# Interface edits in a nanobody designed against bacterioferritin

Target, bacterioferritin: MKDVQKTIQFLQKAATRLSAVALNHKIASKIFESQGFSKLAEKYAEHSASEMGFVEQFYERILDLDGEIQQEAVPAEQVPHDVEAYFQYDLQVSLDGVPQIEAAINSGIFDITTLELMKAYYQDEEEDLNWTKAQLDLIKLIGKQNYLVNQL

Starting nanobody (numbered sequentially along the chain): EVQLLESGGGLVQPGGSLRLSCAASGFDLEDDNSYWVRQAPGKGPEWVSTIFAINDGTYYADSVKGRFTISRDNSKNTLYLQMNSLRAEDTAVYYCAKGDFFVPPLHFQYRGQGTLVTVSS

Predicted structure:
């Protein structure tokens, strides 16, 4: 059954978490740039921008549904400076998020417009999951030093 | 103010059962994801089970799947963990927790000191 109040709550929580993750990706981008890994720096800058794009769409949808946007507190996080450790962090973010987005899509609470937005968000998160897993698998196959040389 | 109070722990023989309760106040359990986490002596915290607010979907760690059941009674604002076929390795302090959507299970807030489950013959 469609439920506009639960839709607004989910959008708000998704926006809160995703903006925090986007900030961590921007921080990671600067860390990797300072370490000389320009390809990774660019990749995470793009991830951060894409995620903030979704945050803006979540805010717009909340307002279109006559909801109110809140700036919610989030716990401080230590951003790993090591490339492999950051990939493990990023993988866990996707592993936690993808099932929740899927559960929300399957709950039947979303109107058509919100449902399409959530499907797009799901696809983006699944792509990020797959990309991150592939990076970790590649590190296992060719070793961390060889992987990092390719990221210069 | 958010409060969570665990109860129902105790000493039980292997193969036995216990039901843990978690009384919530200051928020409605149906509005947030709810979790059970445990910490065995000398070990770090281990996620046990989740119930999602959005669809009441339930998820379990492989170590407890098929033996433990998470549930929620919204009228009593109480979370439960039914633990069956208990094993010695289930000995731990059990905590209930709440988290906003998307918060990782081990980054949640929890209240009280938990409830001790000891499984020994």
């Amino acid at each position: 059954m469609k439920d506009v109040q639960k839709t607004i709550q989910f959008l708000q929580k998704a926006a809160t978490r995703l903006s925090a993750v986007a900030l961590n990706h921007k921080i990671a981008s600067k860390i990797f740039e300072s370490q000389g890994f320009s390809k990774l720096a660019e990749k995470y800058a793009e991830h951060s921008a894409s995620e903030m794009g979704f945050v803006e769409q979540f805010y717009e949808r909340i307002l279109d549904l006559d909801g109110e946007i809140q700036q919610e507190a989030v716990p401080a996080e230590q951003v790993p400076h090591d490339v492999e450790a950051y990939f493990q962090y990023d993988l866990q973010v996707s592993l936690d998020g993808v099932p929740q987005i899927e559960a929300a899509i399957n709950s039947g609470i979303f109107d058509i417009t919100t449902l399409e937005l959530m499907k797009a968000y799901y696809q983006d998160e699944e792509e990020d999951l797959n990309w991150t897993k592939a990076q970790l698998d590649l590190i296992k196959l060719i070793g961390k030093q060889n992987y990092l040389v390719n990221q210069l | 103010e958010v409060q969570l109070l665990e109860s129902g722990g105790g000493l039980v023989q292997p193969g036995g059962s216990l039901r843990l309760s978690c009384a919530a106040s200051g928020f409605d359990l149906e509005d947030d994801n709810s979790y059970w986490v445990r910490q065995a002596p000398g070990k770090g915290p281990e996620w046990v089970s989740t119930i999602f607010a959005i669809n009441d979907g339930t998820y379990y760690a492989d170590s407890v799947k098929g033996r433990f059941t998470i549930s929620r009674d919204n009228s009593k604002n109480t979370l439960y963990l039914q633990m069956n076929s208990l094993r010695a390795e289930d000995t731990a302090v059990y905590y209930c927790a709440k988290g906003d959507f998307f918060v990782p299970p081990l980054h949640f807030q929890y209240r009280g000191q938990g409830t001790l489950v000891t499984v020994s013959s």

All structures and binding outcomes reported here were produced by a model, and none was measured.

## 1. Phe52Met, Asp100Asn, Phe102Trp

Under the binder edits Phe52Met, Asp100Asn and Phe102Trp, the interface was predicted to become weaker. Originally, Phe52 lay against target Pro99, Gln100 and Ala103, Asp100 formed a salt bridge with target Lys13, and Phe102 nestled among helical target residues including Phe10, Ala14, Arg17 and Gly97. The mutant could not be placed reliably, and no single edit could be blamed. The starting nanobody remained the working design.

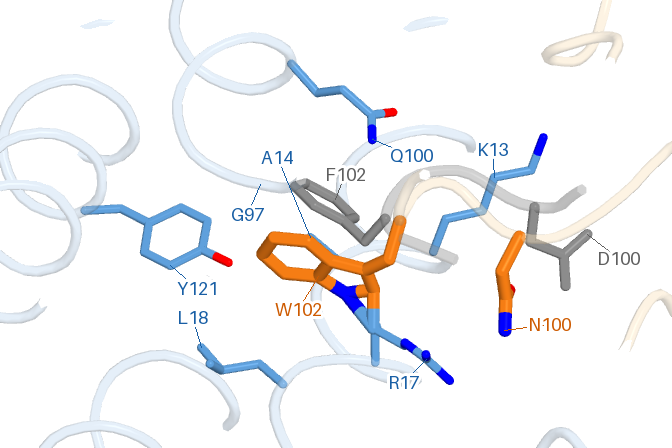
Phe102Trp and Asp100Asn, with old side chains in gray, new ones in orange, and target residues including Lys13, Arg17 and Gln100 in blue. These views use one predicted model apiece and draw its polar contacts as dashes; only those that persist from model to model count as bonds in the text.

## 2. Asn33Glu

The main finding for Asn33Glu was that it weakened the modelled interaction. Binder Asn33, in CDR1, had hydrogen-bonded to target Gln100. The mutant's position was uncertain, but a longer, charged side chain unable to donate a hydrogen bond may have suited that partner poorly.

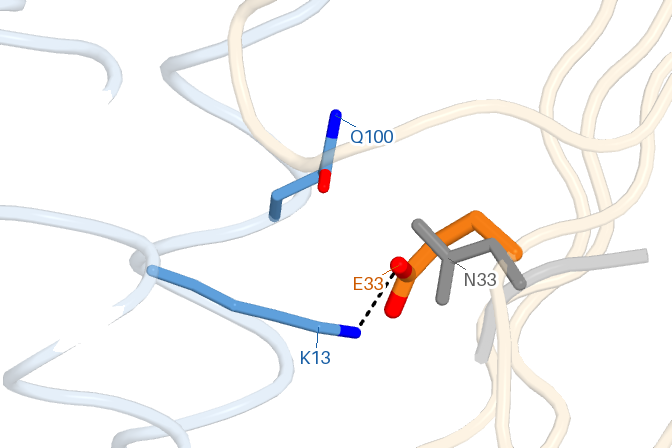
Asn33Glu with target Lys13 and Gln100.

## 3. Asn33Tyr, Asn55Leu, Phe101Tyr

Per the model, Asn33Tyr, Asn55Leu and Phe101Tyr together probably lowered affinity. Asn33 had bonded to target Gln100, Asn55 had touched target Ala103, and Phe101 had rested on target Phe10 and Lys13. No dependable bound arrangement emerged, leaving the cause unresolved.

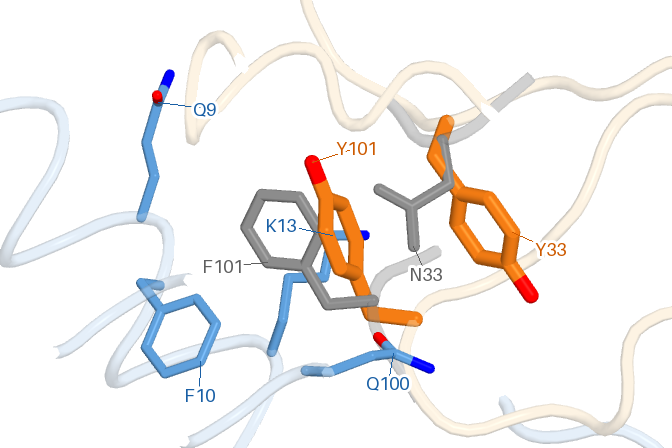
Phe101Tyr and Asn33Tyr with target Gln9, Phe10, Lys13 and Gln100.

## 4. Ile54Asn

With Ile54Asn, the predicted interface became much weaker. Binder Ile54, in CDR2, had covered a nonpolar patch formed by target Phe10, Ala103, Ala104 and Ile109. The model could not settle on a position for the mutant, plausibly because a polar amide is costly to bury against such a surface.

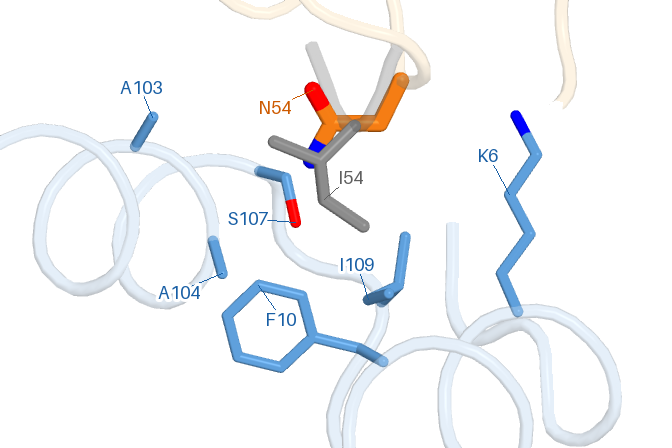
Ile54Asn, laid onto the earlier design's pose, with target Phe10, Ala103, Ala104 and Ile109.

## 5. Asp31Phe, Phe52Leu, Val103Ala

The point to note about Asp31Phe, Phe52Leu and Val103Ala was that they left the predicted interaction about the same. Positions 31 and 103 had lacked steady partners; Phe31 now met target Lys6 and Gln9, and binder Ala103 grazed target Asp96. Leu52 only brushed target Gln100 and Ala103, and binder Asn55 lost its contact with the latter. Gains and losses may have cancelled, and the edits were not kept.

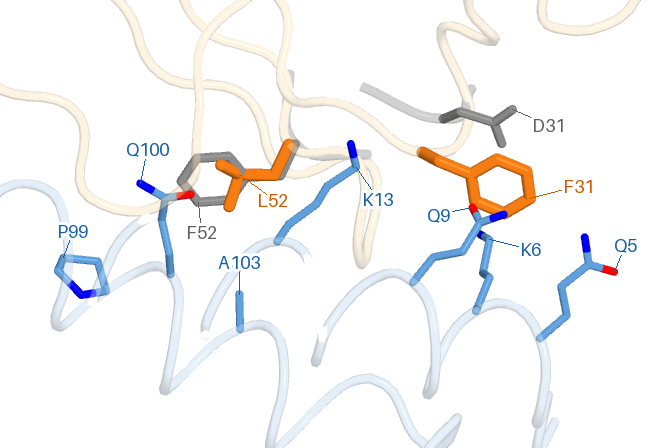
Phe52Leu and Asp31Phe with target Lys6, Gln9, Pro99, Gln100 and Ala103.

## 6. Asn55Ser

According to the model, Asn55Ser probably raised affinity. Whereas Asn55 had touched target Ala103, Ser55 fitted against target Ala104 as well. The pose shifted, moving binder Ile54 off those alanines and onto target Lys6 and Gln9. The smaller side chain may have let CDR2 settle more closely against the helix. This mutant became the working design.

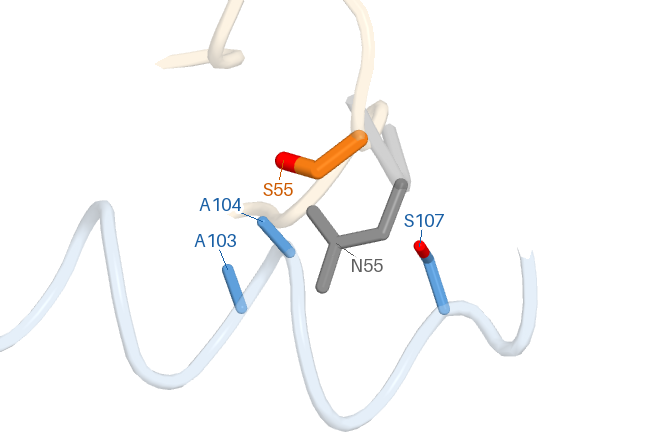
Asn55Ser with target Ala103, Ala104 and Ser107.

## 7. Phe101Asp, Phe102Glu, Val103His

Under Phe101Asp, Phe102Glu and Val103His, the computed interface became far weaker. In CDR3, Phe101 had contacted target Phe10 and Lys13, Phe102 had sat among target Ala14, Arg17, Gly97 and Gln100, and Val103 had skimmed target Asp96 and Gln100. No reliable complex was obtained. Despite the target's nearby positive charges, acidic side chains apparently could not replace aromatic packing.

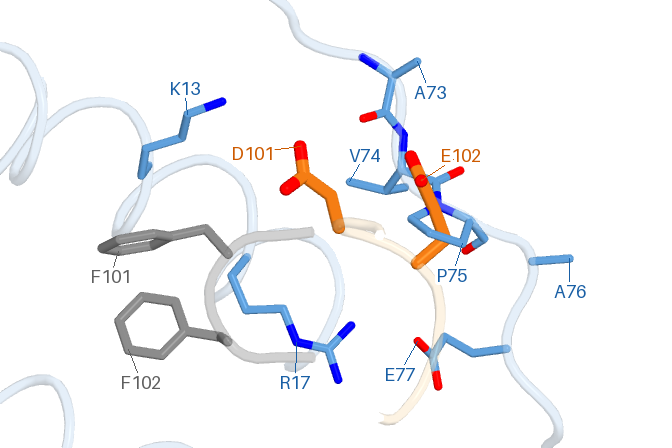
Phe102Glu and Phe101Asp, laid onto the earlier design's pose, with target residues including Lys13 and Arg17.

## 8. Phe102His

The key result for Phe102His was that it greatly weakened the predicted interaction. The mutant had no well-defined placement. This edit isolated binder position 102 and suggested that a smaller, more polar ring could not match phenylalanine in the space beside target Ala14 and Gly97.

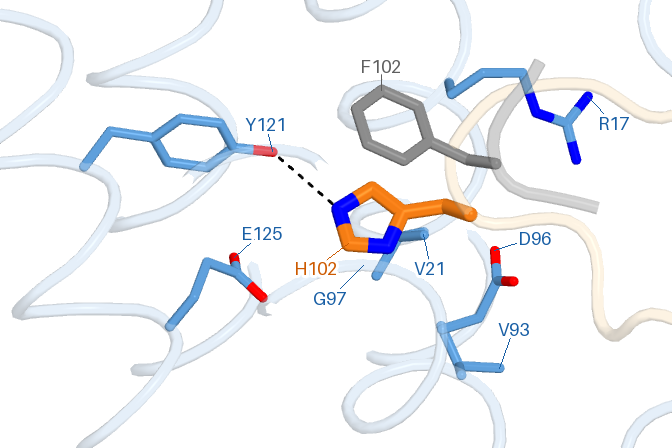
Phe102His with target Arg17, Asp96, Gly97 and Tyr121.

## 9. Asp56Trp

Per the model, Asp56Trp probably lowered affinity sharply. Asp56 had made marginal contact with target Lys6, while Trp56 found no steady partner. Binder Ile54 lost target Gln9, and binder Ser55 lost target Ala104. However, binder Asp31 gained bonds to target Lys6 and Gln9, and binder Asp100 gained contact with target Lys13, so the contacts did not readily explain so large a decline.

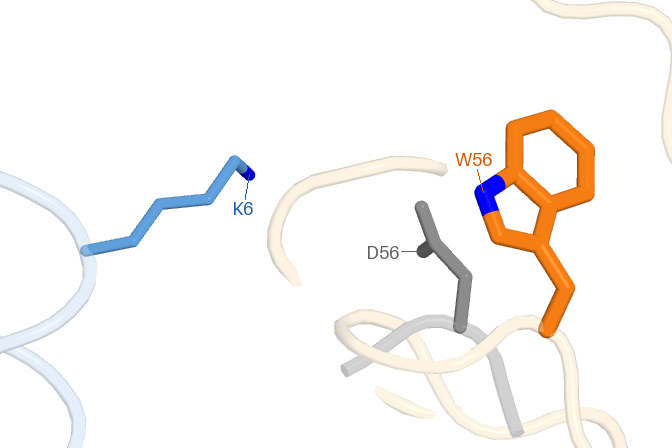
Asp56Trp with target Lys6.

## 10. Phe101Leu, Pro105Arg, Leu106Gly

With Phe101Leu, Pro105Arg and Leu106Gly, the modelled interface became neither clearly stronger nor weaker. Leu101 retained target Phe10 and Lys13 and added target Gln100, while binder Phe102 gained contact with the first two. Position 105 still only grazed target Asp96, and position 106 remained without a steady partner. An aromatic ring thus seemed dispensable at binder position 101, but the edits were not carried forward.

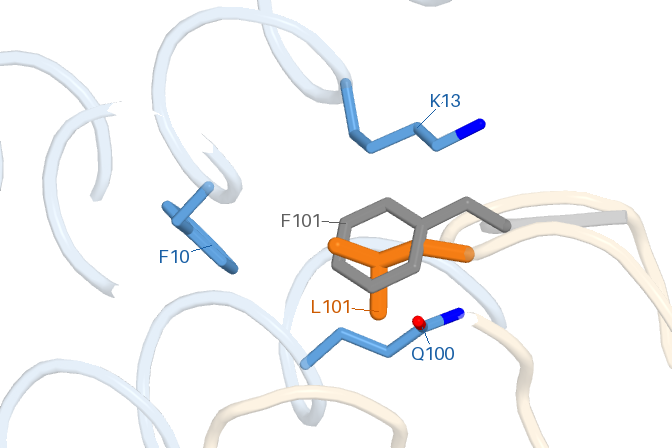
Phe101Leu with target Phe10, Lys13 and Gln100.

## 11. Ile54Tyr

The main finding for Ile54Tyr was a much weaker predicted interaction. Ile54 had lain against target Lys6, Gln9 and Phe10. Tyr54 touched target Lys6 and Ile109 and hydrogen-bonded to Gln9, but no longer met Phe10. Binder Ser55 also lost target Ala104, although binder Phe102 gained target Phe10 and Lys13. The bulky ring may have disturbed the fit of CDR2 by more than the new contacts repaid.

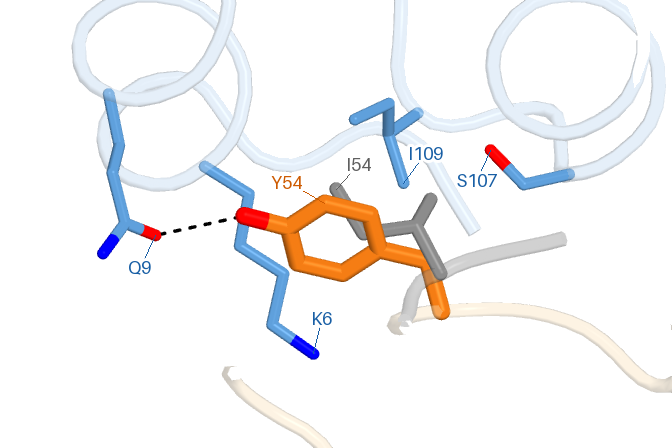
Ile54Tyr, with the old binder laid onto the new pose, beside target Lys6, Gln9, Ser107 and Ile109.

## 12. Asp31Glu, Ile54Gln, Ser55Ile

The model indicated that Asp31Glu, Ile54Gln and Ser55Ile probably reduced affinity substantially. Position 31 lost its light touch on target Lys13, which formed a salt bridge with binder Asp100. Ile55 retained target Ala103 and Ala104, but Gln54 kept only target Gln9. Lost nonpolar packing at position 54 would agree with Ile54Asn, although its contribution was not isolated here.

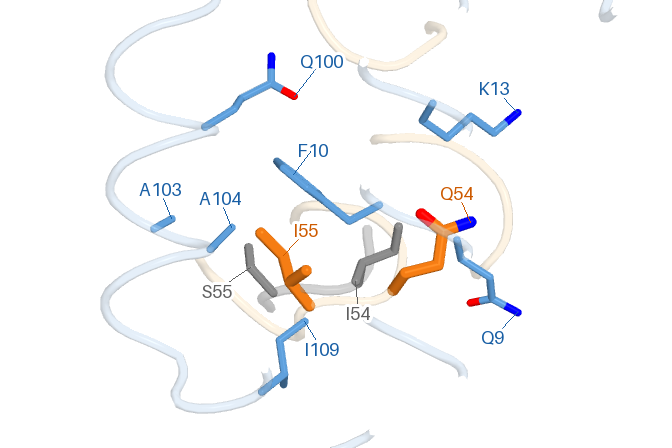
Ser55Ile and Ile54Gln with target Gln9, Phe10, Ala103 and Ala104.

## 13. Phe52Gly, Phe101Leu, Phe102Asp

Under Phe52Gly, Phe101Leu and Phe102Asp, the interface was expected to become far weaker. The mutant could not be positioned with confidence. Because Leu101 had been tolerated in mutant 10, the likelier causes were the loss of the Phe52 ring from target Pro99, Gln100 and Ala103, and the introduction of a charge where Phe102 had met target Ala14 and Gly97.

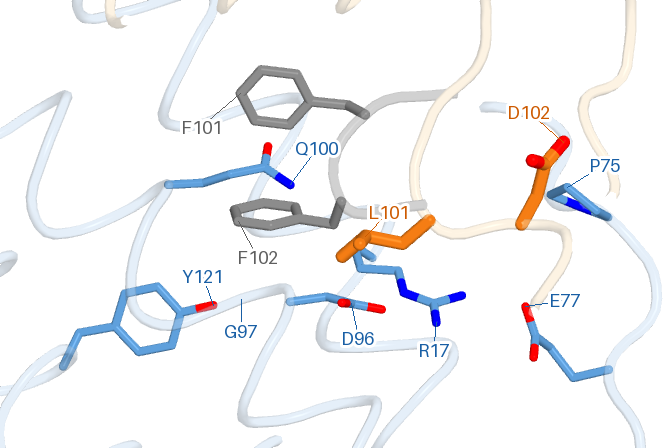
Phe102Asp and Phe101Leu, laid onto the earlier design's pose, with target Arg17, Asp96, Gly97 and Gln100.

## 14. Phe102Gln

The point to note about Phe102Gln was that it markedly weakened the computed interaction. Phe102 had combined side-chain packing with a backbone hydrogen bond to target Gln100. Glutamine could in principle preserve that bond, yet no convincing pose emerged, suggesting that the nonpolar ring helped hold the loop in place.

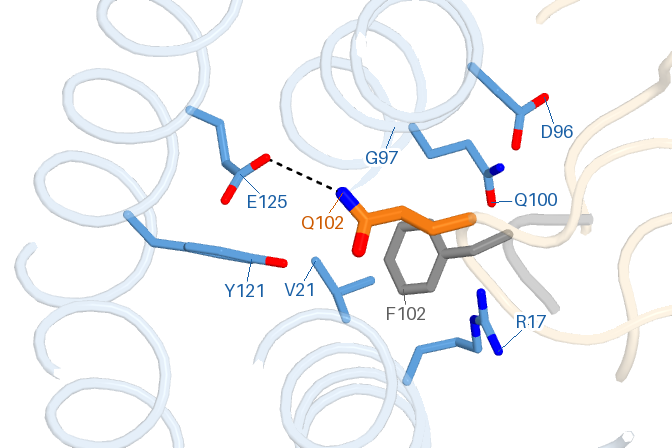
Phe102Gln with target Arg17, Asp96, Gly97 and Gln100.

## 15. Ala53Gly, Phe101Ile, Phe108Tyr

Per the model, Ala53Gly, Phe101Ile and Phe108Tyr probably boosted affinity. Positions 53 and 108 had no steady target partners before or after. Binder Ile101 kept target Lys13 but gave up Phe10, while binder Phe102 gained contact with both and a backbone hydrogen bond to target Arg17. A smaller neighbour may have let Phe102 seat more fully, though no edit could be credited alone. All three joined Asn55Ser in the working design.

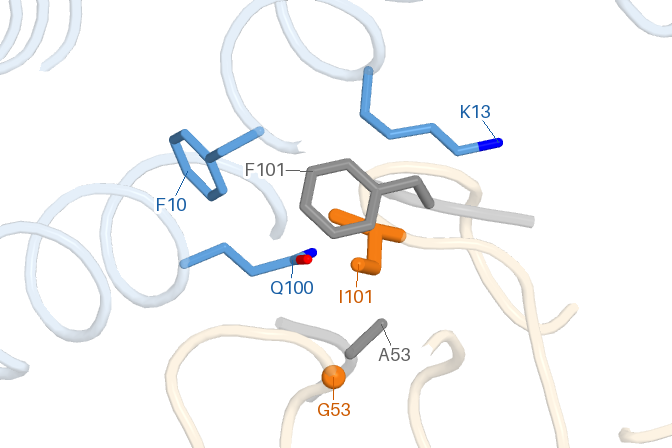
Phe101Ile and Ala53Gly with target Phe10, Lys13 and Gln100.

## 16. Glu30Ser, Ser55Ile, Gly57Ile

With Glu30Ser, Ser55Ile and Gly57Ile, the predicted interface became much weaker. The salt bridge from binder Glu30 to target Lys6 disappeared. Both new isoleucines pressed against target Ala103 and Ser107, and binder Ile101 reached target Phe10. However, binder Phe52 lost target Pro99, and binder Phe102 lost target Lys13 and its bond to Arg17. The missing charge pair, added bulk in CDR2, or both may have been responsible.

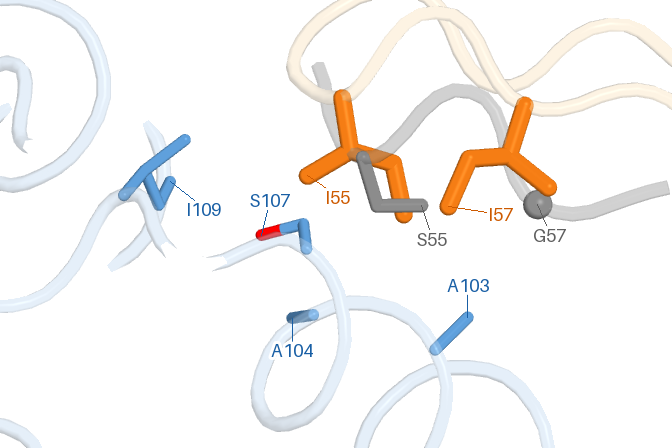
Ser55Ile and Gly57Ile with target Ala103, Ala104, Ser107 and Ile109.

## 17. Ile54Thr

The key result for Ile54Thr was that it greatly weakened the modelled interaction. Thr54 kept target Lys6 and Phe10 but lost Gln9, and binder Phe102 lost its backbone bond to target Arg17. Threonine branches like isoleucine but is shorter and more polar, so branching alone appeared insufficient.

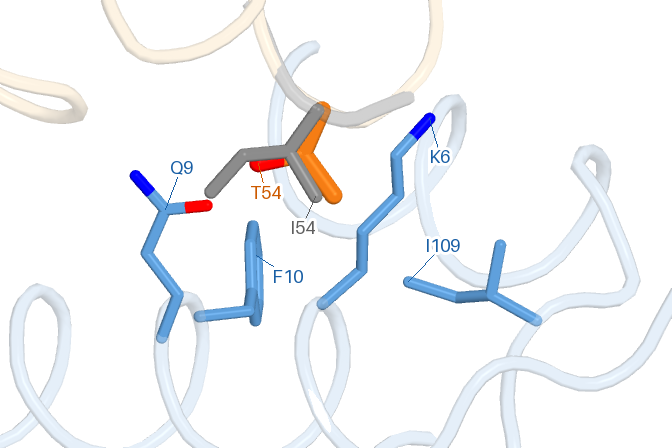
Ile54Thr with target Lys6, Gln9, Phe10 and Ile109.

## 18. Glu30Leu, Phe52Gln, Ser55Pro

According to the model, Glu30Leu, Phe52Gln and Ser55Pro probably lowered affinity by a wide margin. The edits removed the charge paired with target Lys6 and the ring lying on target Pro99, Gln100 and Ala103, while proline may have constrained CDR2 beside target Ala104. The mutant's placement was unreliable, and these effects could not be separated.

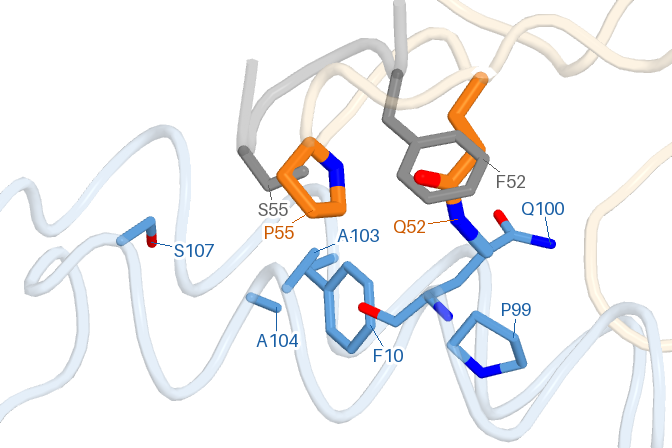
Ser55Pro and Phe52Gln with target Pro99, Gln100, Ala103 and Ala104.

## Final design

The best design overall was mutant 15, carrying Ala53Gly, Asn55Ser, Phe101Ile and Phe108Tyr. It was predicted to bind far better than the starting nanobody, with moderate confidence in its modelled interface.

Final sequence: EVQLLESGGGLVQPGGSLRLSCAASGFDLEDDNSYWVRQAPGKGPEWVSTIFGISDGTYYADSVKGRFTISRDNSKNTLYLQMNSLRAEDTAVYYCAKGDIFVPPLHYQYRGQGTLVTVSS

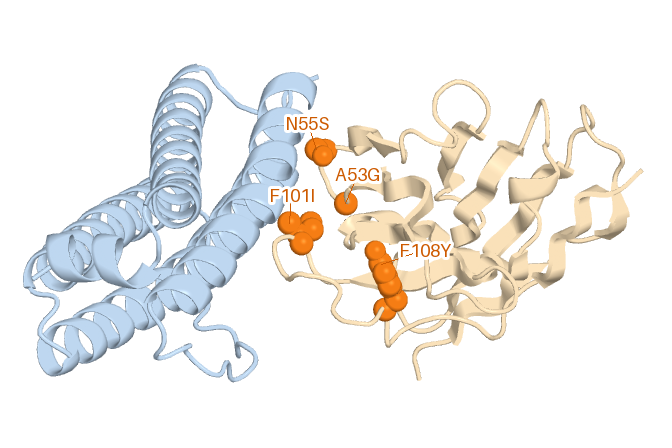
The whole final complex, with the target in pale blue, the binder in pale orange and side chains that differ from the start as orange spheres.

## What the predictions favored

The predictions favored nonpolar packing against the target's helices, centred on binder Phe102 and Ile54. In the final design, Phe102 sat among target Phe10, Lys13, Ala14, Arg17, Gly97, Gln100 and Ile101, with backbone hydrogen bonds to Arg17 and Gln100. Ile54 supplied a medium-sized aliphatic side chain against target Lys6, Gln9 and Phe10. Every mutant that replaced either binder residue fared worse.

Around this core, the model preferred a small serine to asparagine at binder position 55, facing target Ala103 and Ala104. Nonpolar residues suited binder positions 52 and 101, with some latitude: within combined edits, leucine was tolerated at either, and isoleucine at 101 accompanied an improvement. Polar contacts completed the interface, linking binder Glu30, Asp31, Asn33 and Asp100 to target Lys6, Gln9, Gln100 and Lys13, respectively. Of these, only Asn33 was tested alone.

The predictions disfavored polar side chains at binder position 102, polar or bulky ones at 54, glutamate at 33 and tryptophan at 56. Large side chains at 55 and 57, acidic residues at 101 and 102, and loss of the Glu30 charge also accompanied poorer outcomes, though only alongside other edits. Overall, the model favored preserving the fit of Ile54 and Phe102 over adding bulk around them.